Biochemist: The target is a LysR family helix-turn-helix regulatory protein from Thermoactinomycetaceae, possibly just one domain of it: MEIYQLRYFLTIVKCKNFTKAAKQLHITQPALSKQMKCLEEEMRQKLLLRTRKGVQLTPEGKLLKKHAETILMEVEKVNQYIKKESV

The starting binder is a nanobody: QVQLVESGGGLVQPGGSLRLSCAASGSIDSFDFTGWYRQAPGEQRESVASMLNDDNIYYADSVKGRFTISRDNAKNTVALQMNSLKPEDTAVYYCHAREYTYISSEPYWGQGTQVTVSS

Predicted complex (target, then binder):
């Protein structure tokens, strides 16, 4: 499970659409779809459902959304407090 | 290439307010985090506020309740509303943006805007 996969997942959740999310991420929709399939296979759970009204979260997907947001916040804190960044 | 340009700094009396704005040359929605750092003379740069989305925002303890970060996607800007300003808030304020790509997590920085809180 990689940080960029969590970013991809959260972007799909925000956009509610794989094509729109891929455009925002500057990757192809097939590449985004492949990464989400890899993530679901690793978790051994469905996280996303494609419906007539767009993309929806499974119960496991809702749980991942909460934790993914927390993980990204903590990663950003590490960059803010420990990693010295040039300007 | 992405460029960030800050505005809204200036001189204000203690207890006053300022609103900083940061304009981006690329789409601000492309970033995972947007935020503000500050650096006072002789001090290290410190994080002031950072925003993932409306529900996931970080504030430094020293500014909680006084400062509010927001995004304006229509104007492609990120803003910092600073209320109840104190002399200790005197610093150069820098806008920053970061995305966690497959290859890189390096941030973009603005050039900074001076905020001075003095009687």
């Amino acid at each position: 499970m990689e940080i960029y996969q969590l970013r991809y997942f959260l972007t799909i959740v925000k956009c509610k659409n794989f094509t729109k999310a891929a455009k925002q991420l500057h990757i192809t929709q097939p590449a985004l779809s492949k990464q989400m399939k890899c993530l679901e296979e690793e978790m051994r759970q469905k996280l996303l459902l494609r419906t007539r009204k767009g993309v929806q979260l499974t119960p496991e997907g809702k749980l991942l959304k909460k934790h993914a947001e927390t993980i990204l916040m903590e990663v950003e804190k590490v960059n803010q407090y420990i990693k010295k960044e040039s300007v | 290439q992405v460029q960030l340009v800050e505005s809204g700094g200036g001189l204000v009396q203690p207890g006053g307010s300022l609103r900083l704005s940061c304009a981006a040359s690329g789409s601000i929605d492309s970033f995972d985090f947007t935020g503000w750092y500050r650096q006072a003379p002789g001090e290290q740069r410190e994080s002031v506020a950072s925003m993932l989305n409306d529900d996931n925002i970080y504030y430094a303890d020293s500014v909680k309740g006084r400062f509010t970060i927001s995004r304006d996607n229509a104007k492609n800007t990120v803003a910092l509303q600073m209320n109840s300003l104190k002399p200790e808030d005197t610093a150069v304020y820098y806008c920053h943006a970061r995305e966690y790509t497959y290859i890189s997590s390096e941030p973009y920085w603005g050039q900074g805007t001076q905020v001075t809180v003095s009687s």

Where does it sit?

Structural biologist: On a mostly helical surface. The nanobody's CDR1 and CDR3 meet target Arg7 and Glu76, CDR2 lies against Glu69 and Met73, and the framework reaches Gln80 and the target's tail. All structures and binding effects here are computed, not measured. Numbering is sequential along each chain, not an antibody scheme.

Biochemist: What verdict would you give the nanobody mutations Arg98 to Lys and Tyr102 to Gly?

Structural biologist: Unfavourable; predicted binding goes down. In CDR3, Arg98 lies against target Glu76 and Asn79 and forms salt bridges with Glu76 and Glu85. Lysine keeps only the Glu76 bridge, perhaps because it lacks arginine's broad charged tip. Gly102 gives up the tyrosine's packing on target Tyr4. Either loss could matter.

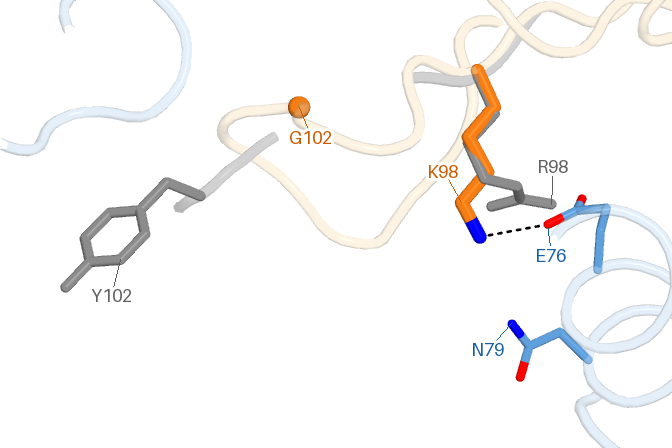
Arg98 to Lys and Tyr102 to Gly near target Glu76 and Asn79, with the old binder laid onto the new pose, old side chains gray, new ones orange and target residues blue. Each close-up shows one of several predicted models, with close polar atoms joined by dashes; some don't hold up in repeat predictions, and the text doesn't count them.

Biochemist: Might a mutant with Asp29 to Glu, Tyr58 to Asn and Pro107 to Gly be expected to bind more poorly?

Structural biologist: Yes, poorer binding is expected. Tyr58 in CDR2 rests on target Tyr81 and hydrogen-bonds to it, whereas the shorter asparagine contacts Lys77 instead. Residue 29's backbone hydrogen bond moves from target Gln24 to Lys14, and Gly107 loses proline's faint contact with Glu85. The lost aromatic contact is a plausible cause, but it isn't isolated.

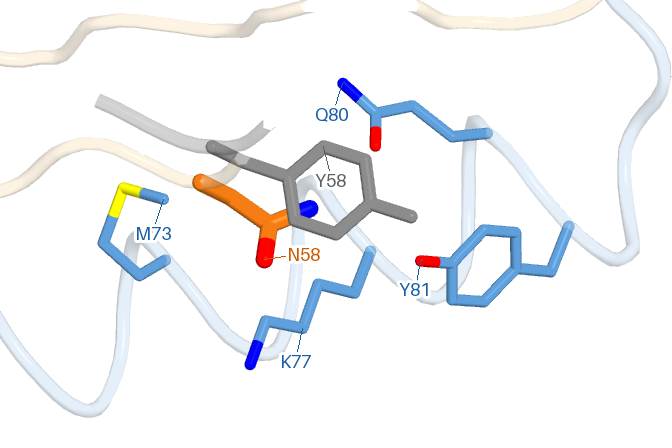
Tyr58 to Asn, with target Met73, Lys77, Gln80 and Tyr81.

Biochemist: Does Phe33 to Trp with Leu52 to Phe improve binding, or is it a liability?

Structural biologist: It's a large predicted liability. Phe33 in CDR1 sits against target Leu72, Met73 and Glu76, with CDR2's Leu52 alongside on Glu69 and Leu72. Enlarging both may crowd that patch, but the mutant has no reliable modelled pose in which to check.

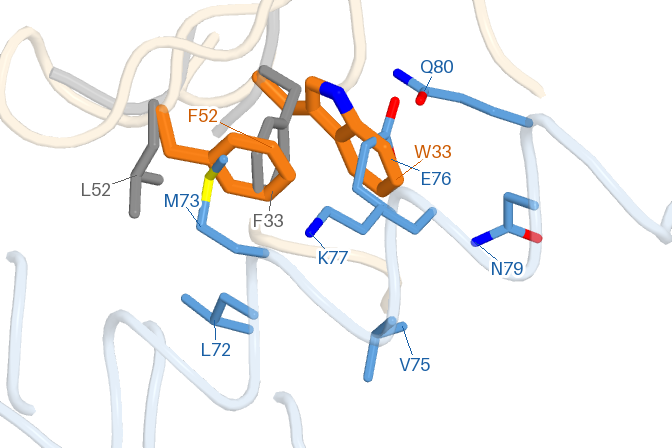
Phe33 to Trp and Leu52 to Phe, laid onto the earlier design's pose near target Leu72, Met73 and Glu76.

Biochemist: Would you expect Phe33 to Met and Tyr102 to Phe to loosen the nanobody's hold?

Structural biologist: Yes, the predicted hold loosens. Methionine replaces the rigid ring on target Leu72 and Met73 with a flexible chain, and Phe102 removes the hydroxyl from the ring that lay on Tyr4. The mutant's placement is uncertain, so contacts can't explain the decline.

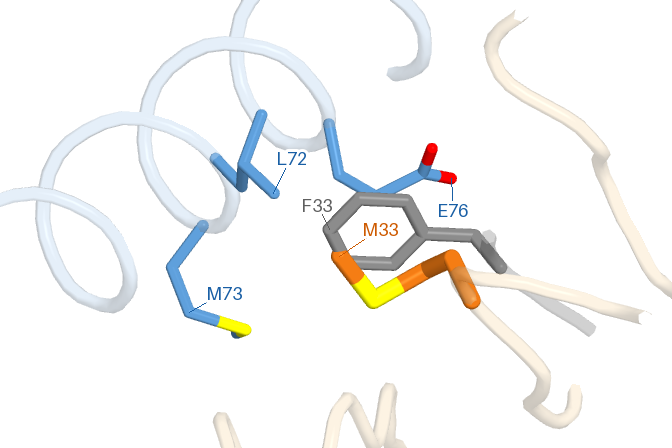
Phe33 to Met, with target Leu72, Met73 and Glu76.

Biochemist: Verdict on Ser30 to Val, Asn56 to Asp and Tyr100 to Val?

Structural biologist: Strongly detrimental in the prediction, with no trustworthy pose. Asn56 in CDR2 hydrogen-bonds to target Glu69, and aspartate would put like charges together. Valine probably can't match Tyr100, which touches target Ile3 and Val75 and hydrogen-bonds to Glu76 and Asn79. Ser30 binds target Arg7 through its backbone, so its part is less clear.

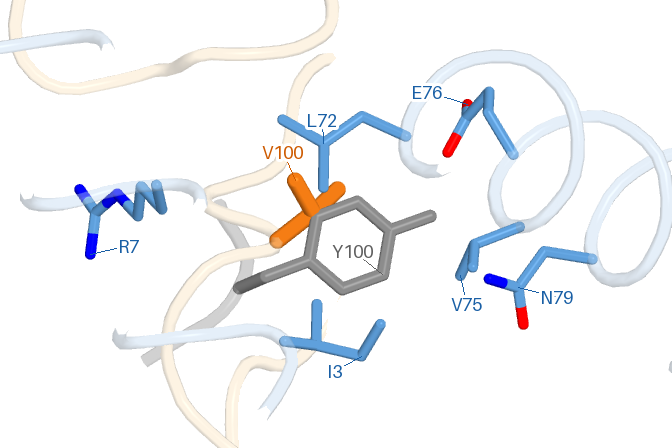
Tyr100 to Val, laid onto the earlier design's pose near target Ile3, Val75, Glu76 and Asn79.

Biochemist: What verdict would you give Leu52 to Tyr, Asn53 to Asp and Glu99 to Lys?

Structural biologist: Very unfavourable; computed binding drops sharply, and no dependable pose emerges. Asn53 hydrogen-bonds to target Glu69, which aspartate may repel. Likewise, Lys99 puts a positive charge where glutamate paired with target Arg7. Tyr52 adds bulk beside Leu72. Any of these could contribute.

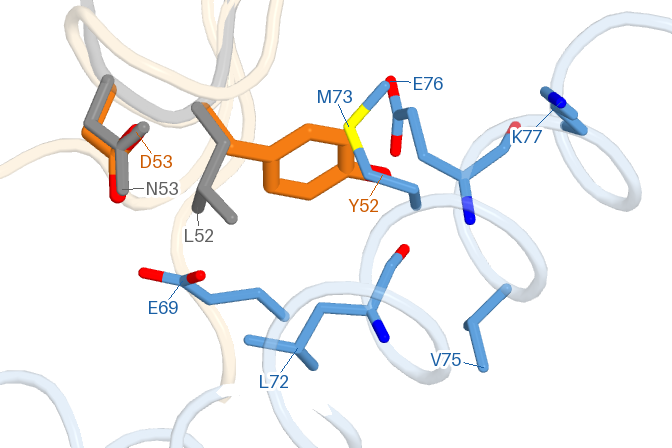
Leu52 to Tyr and Asn53 to Asp, laid onto the earlier design's pose near target Glu69, Leu72 and Met73.

Biochemist: Might the Phe33 to Trp, Asn56 to Val mutant be expected to bind more poorly?

Structural biologist: Yes, much poorer binding is expected. Valine's side chain can't replace Asn56's hydrogen bond to target Glu69, and tryptophan may again be too large beside Leu72 and Met73. Without a credible pose, both explanations remain inferences.

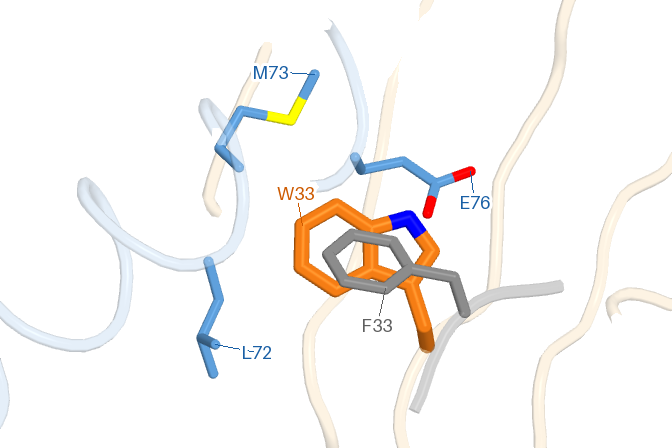
Phe33 to Trp, with target Leu72, Met73 and Glu76.

Biochemist: Does Tyr100 to Trp with Tyr102 to Gly improve binding, or is it a liability?

Structural biologist: It improves predicted binding, and this mutant replaces the starting design as the current lead. Trp100 leaves the tyrosine's partners and settles against target Arg7, Leu10 and Leu72, a surface suited to a broad, greasy ring. Gly102 trades packing on target Tyr4 for backbone hydrogen bonds to Tyr8 and Leu25. Nearby, nanobody Thr101 gains target His26 and Ile103 takes over Tyr4, while Asp32 switches its salt bridge from Arg7 to Lys14. Gly102 made no lasting contact when paired with Lys98, so its role seems to depend on the surrounding loop.

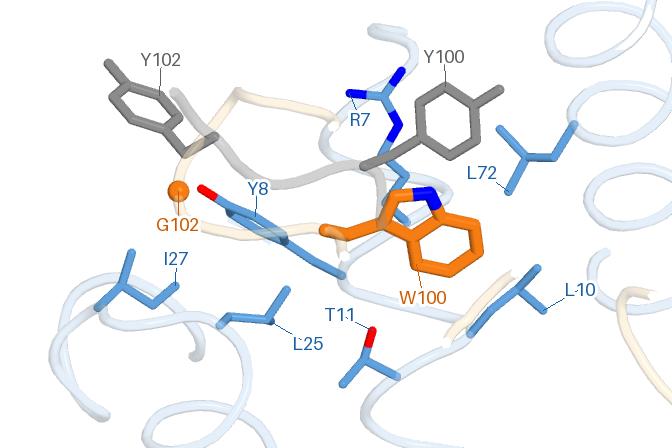
Tyr100 to Trp and Tyr102 to Gly near target Arg7, Tyr8, Leu10, Leu25 and Leu72, with the old binder laid onto the new pose.

Biochemist: Would you expect Ser30 to Val and Asp55 to Glu to loosen the current lead's hold?

Structural biologist: Yes, it loosens in the model. Residue 30 only grazes target Gln24 either way. In CDR2, Asp55 has no stable contact, while the longer glutamate reaches a salt bridge with target Lys65 but sits near the like-charged Glu69. Nanobody Asn53 and Asn56 lose their hydrogen bonds to Glu69, which may outweigh the new bridge.

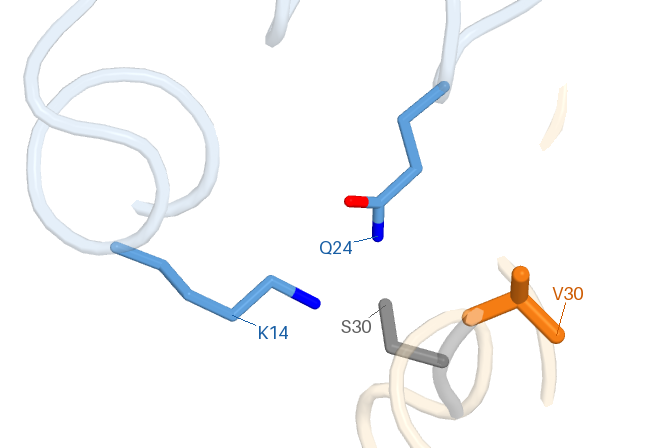
Ser30 to Val, with target Lys14 and Gln24.

Biochemist: Verdict on Asp32 to Tyr, Leu52 to Val and Tyr58 to Ser?

Structural biologist: Heavily detrimental, as predicted against the current lead. Tyr32 exchanges the salt bridge with target Lys14 for a hydrogen bond to Glu76. Val52 keeps target Glu69 and adds Met73, but Ser58 touches Met73 in place of Lys77 and Tyr81. Nanobody Asn53 also loses its bond to Glu69. The new contacts seem poor compensation for those polar anchors.

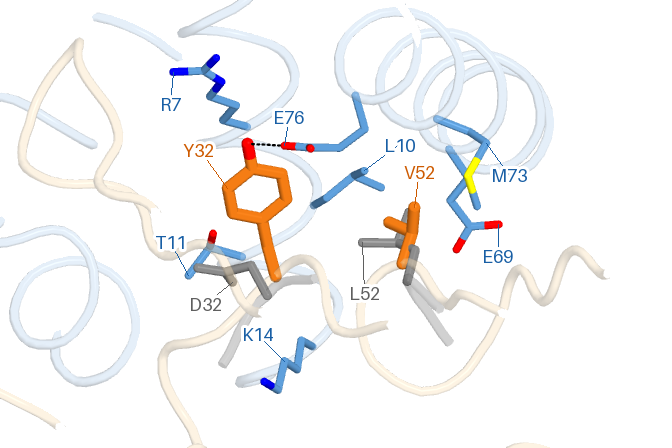
Asp32 to Tyr and Leu52 to Val, with target Lys14, Glu69, Met73 and Glu76.

Biochemist: What verdict would you give Phe33 to Tyr and Asn56 to Thr?

Structural biologist: Very unfavourable; predicted binding falls steeply, and the mutant can't be placed reliably. Tyrosine adds a hydroxyl to the ring lying on target Leu72 and Met73, and threonine may be too short to keep Asn56's bond to Glu69.

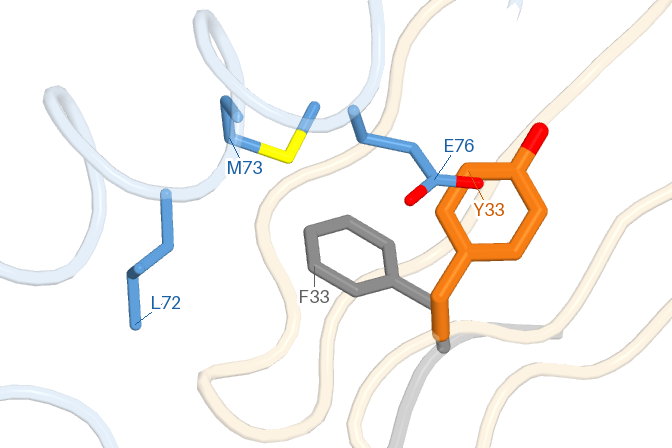
Phe33 to Tyr, laid onto the earlier design's pose near target Leu72, Met73 and Glu76.

Biochemist: Might a mutant with Phe33 to Ile, Thr34 to Leu and Ile103 to Arg be expected to bind more poorly?

Structural biologist: No; it should bind better, and it becomes the current lead. Arg103 in CDR3 keeps isoleucine's packing on target Tyr4 and its backbone bond to Arg7, and adds a hydrogen bond to Tyr4. A long chain with a polar tip suits that double job. The smaller Ile33 keeps only target Glu76, while nanobody Leu52 picks up Met73 and Ser50 hydrogen-bonds to Gln80. Residue 34 has no steady contact before or after. The credit belongs to the set.

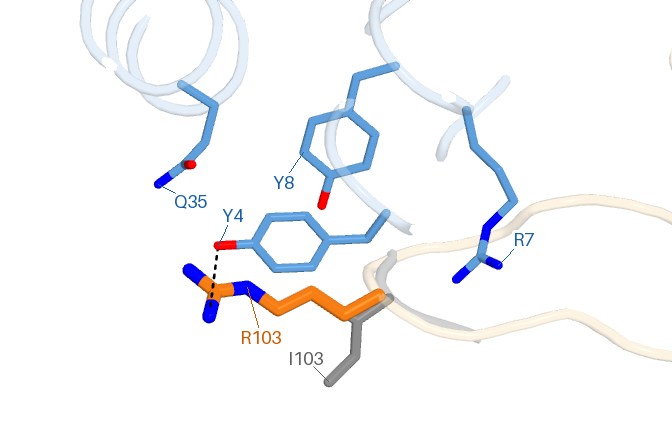
Ile103 to Arg, with target Tyr4, Arg7, Tyr8 and Gln35.

Biochemist: Does combining Ile33 to Tyr, Asn56 to Thr and Ser105 to Glu improve binding, or is it a liability?

Structural biologist: It's a severe computed liability, with no convincing pose. The mutations put a ring back beside target Glu76 and remove the amide that binds Glu69. Ser105 in CDR3 has no regular contact to lose, so its contribution is unclear.

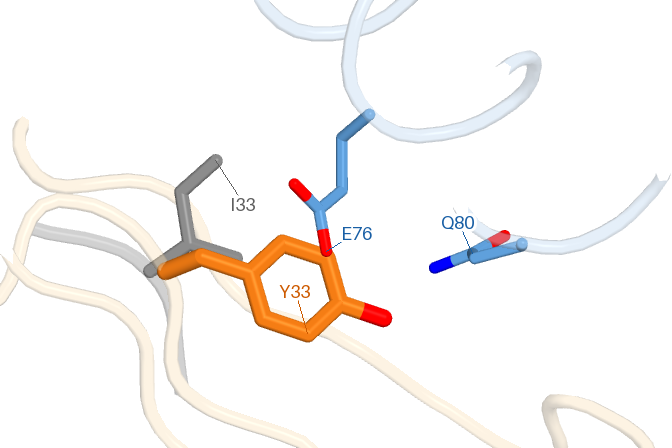
Ile33 to Tyr, laid onto the earlier design's pose near target Glu76 and Gln80.

Biochemist: Would you expect Ile33 to Tyr and Thr101 to Ile to loosen the hold?

Structural biologist: Yes, the modelled hold loosens greatly. Tyr33 actually gains contacts, keeping target Glu76, resting on Leu72 and hydrogen-bonding to its backbone. But Ile101 loses threonine's contact with target His26, and framework Trp109 comes off Ser86. These changes don't readily explain so large a drop.

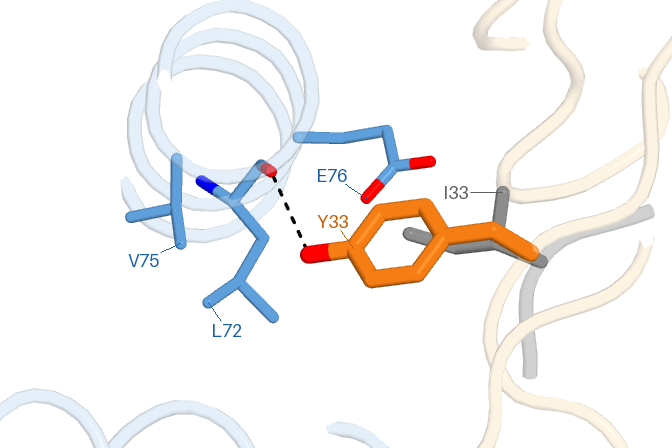
Ile33 to Tyr, with target Leu72, Val75 and Glu76.

Biochemist: Verdict on Asn56 to Thr and Arg98 to Lys?

Structural biologist: Strongly detrimental by prediction, and the pose shifts. Thr56 loses target Glu69 altogether. Lys98 keeps Glu76 but, as before, gives up Asn79 and Glu85. Weakening two separate anchors may be what lets the nanobody slide.

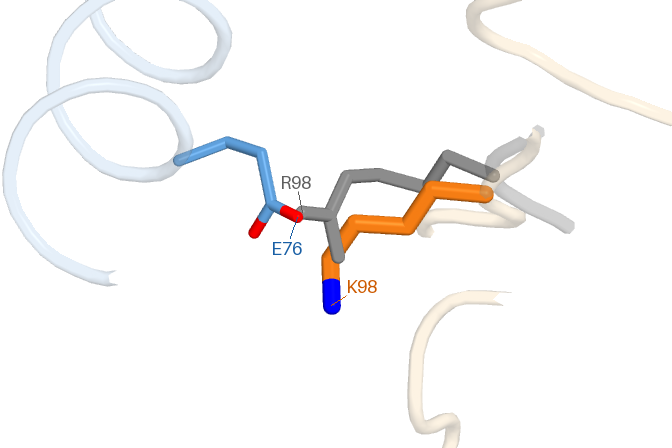
Arg98 to Lys near target Glu76, with the old binder laid onto the new pose.

Biochemist: What verdict would you give Ile33 to Tyr and Asn56 to Thr on their own?

Structural biologist: Very unfavourable; predicted binding goes far down, and the pose is unresolved. So the earlier drop doesn't require Glu105. Extra bulk by target Glu76 or a lost bond to Glu69 could be responsible, and each mutation also fares badly with other partners.

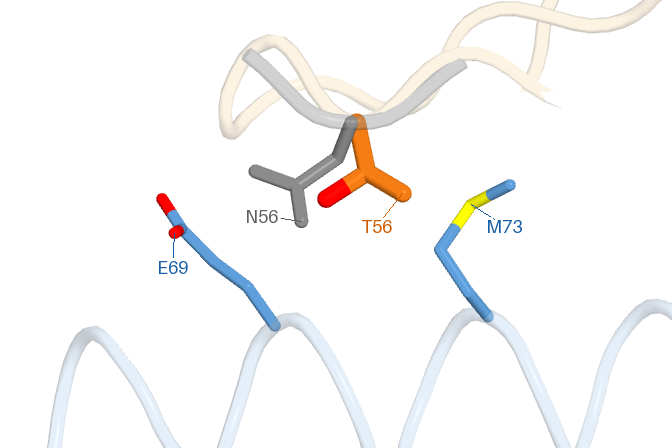
Asn56 to Thr, laid onto the earlier design's pose near target Glu69 and Met73.

Biochemist: Which design is best overall?

Structural biologist: The one carrying Phe33 to Ile, Thr34 to Leu, Tyr100 to Trp, Tyr102 to Gly and Ile103 to Arg. It is predicted to bind far better than the start, with a confidently modelled interface: QVQLVESGGGLVQPGGSLRLSCAASGSIDSFDILGWYRQAPGEQRESVASMLNDDNIYYADSVKGRFTISRDNAKNTVALQMNSLKPEDTAVYYCHAREWTGRSSEPYWGQGTQVTVSS

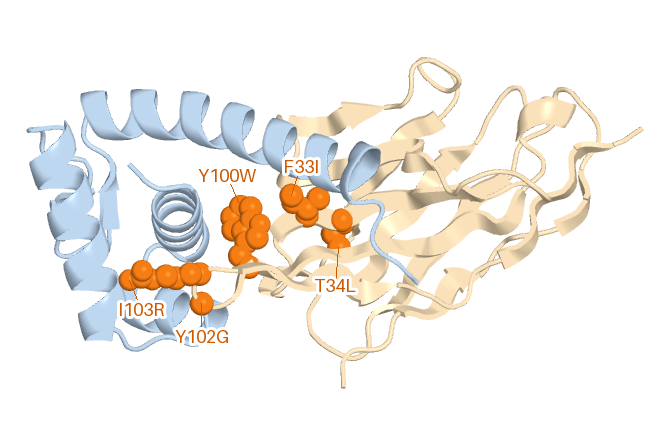
The whole final complex, with the target pale blue, the binder pale orange and side chains that differ from the start as orange spheres.

Biochemist: What does this target want from a binder?

Structural biologist: The predictions favour a CDR3 with a broad aromatic at 100 against target Arg7, Leu10 and Leu72, threonine at 101 on His26, glycine at 102 bonding to Tyr8 and Leu25, and arginine at 103 on Tyr4. They also favour keeping nanobody Arg98 between target Glu76 and Glu85, Asp32 at Lys14, Tyr58 at Tyr81, and the neutral amides of Asn53 and Asn56 at Glu69. Moderate-sized hydrophobic side chains suit nanobody positions 33 and 52.

They disfavour tyrosine or tryptophan at 33, aromatics at 52, lysine at 98, replacing Asn56, and added negative charge near target Glu69. Every mutant combines mutations, so these preferences are inferred from combinations.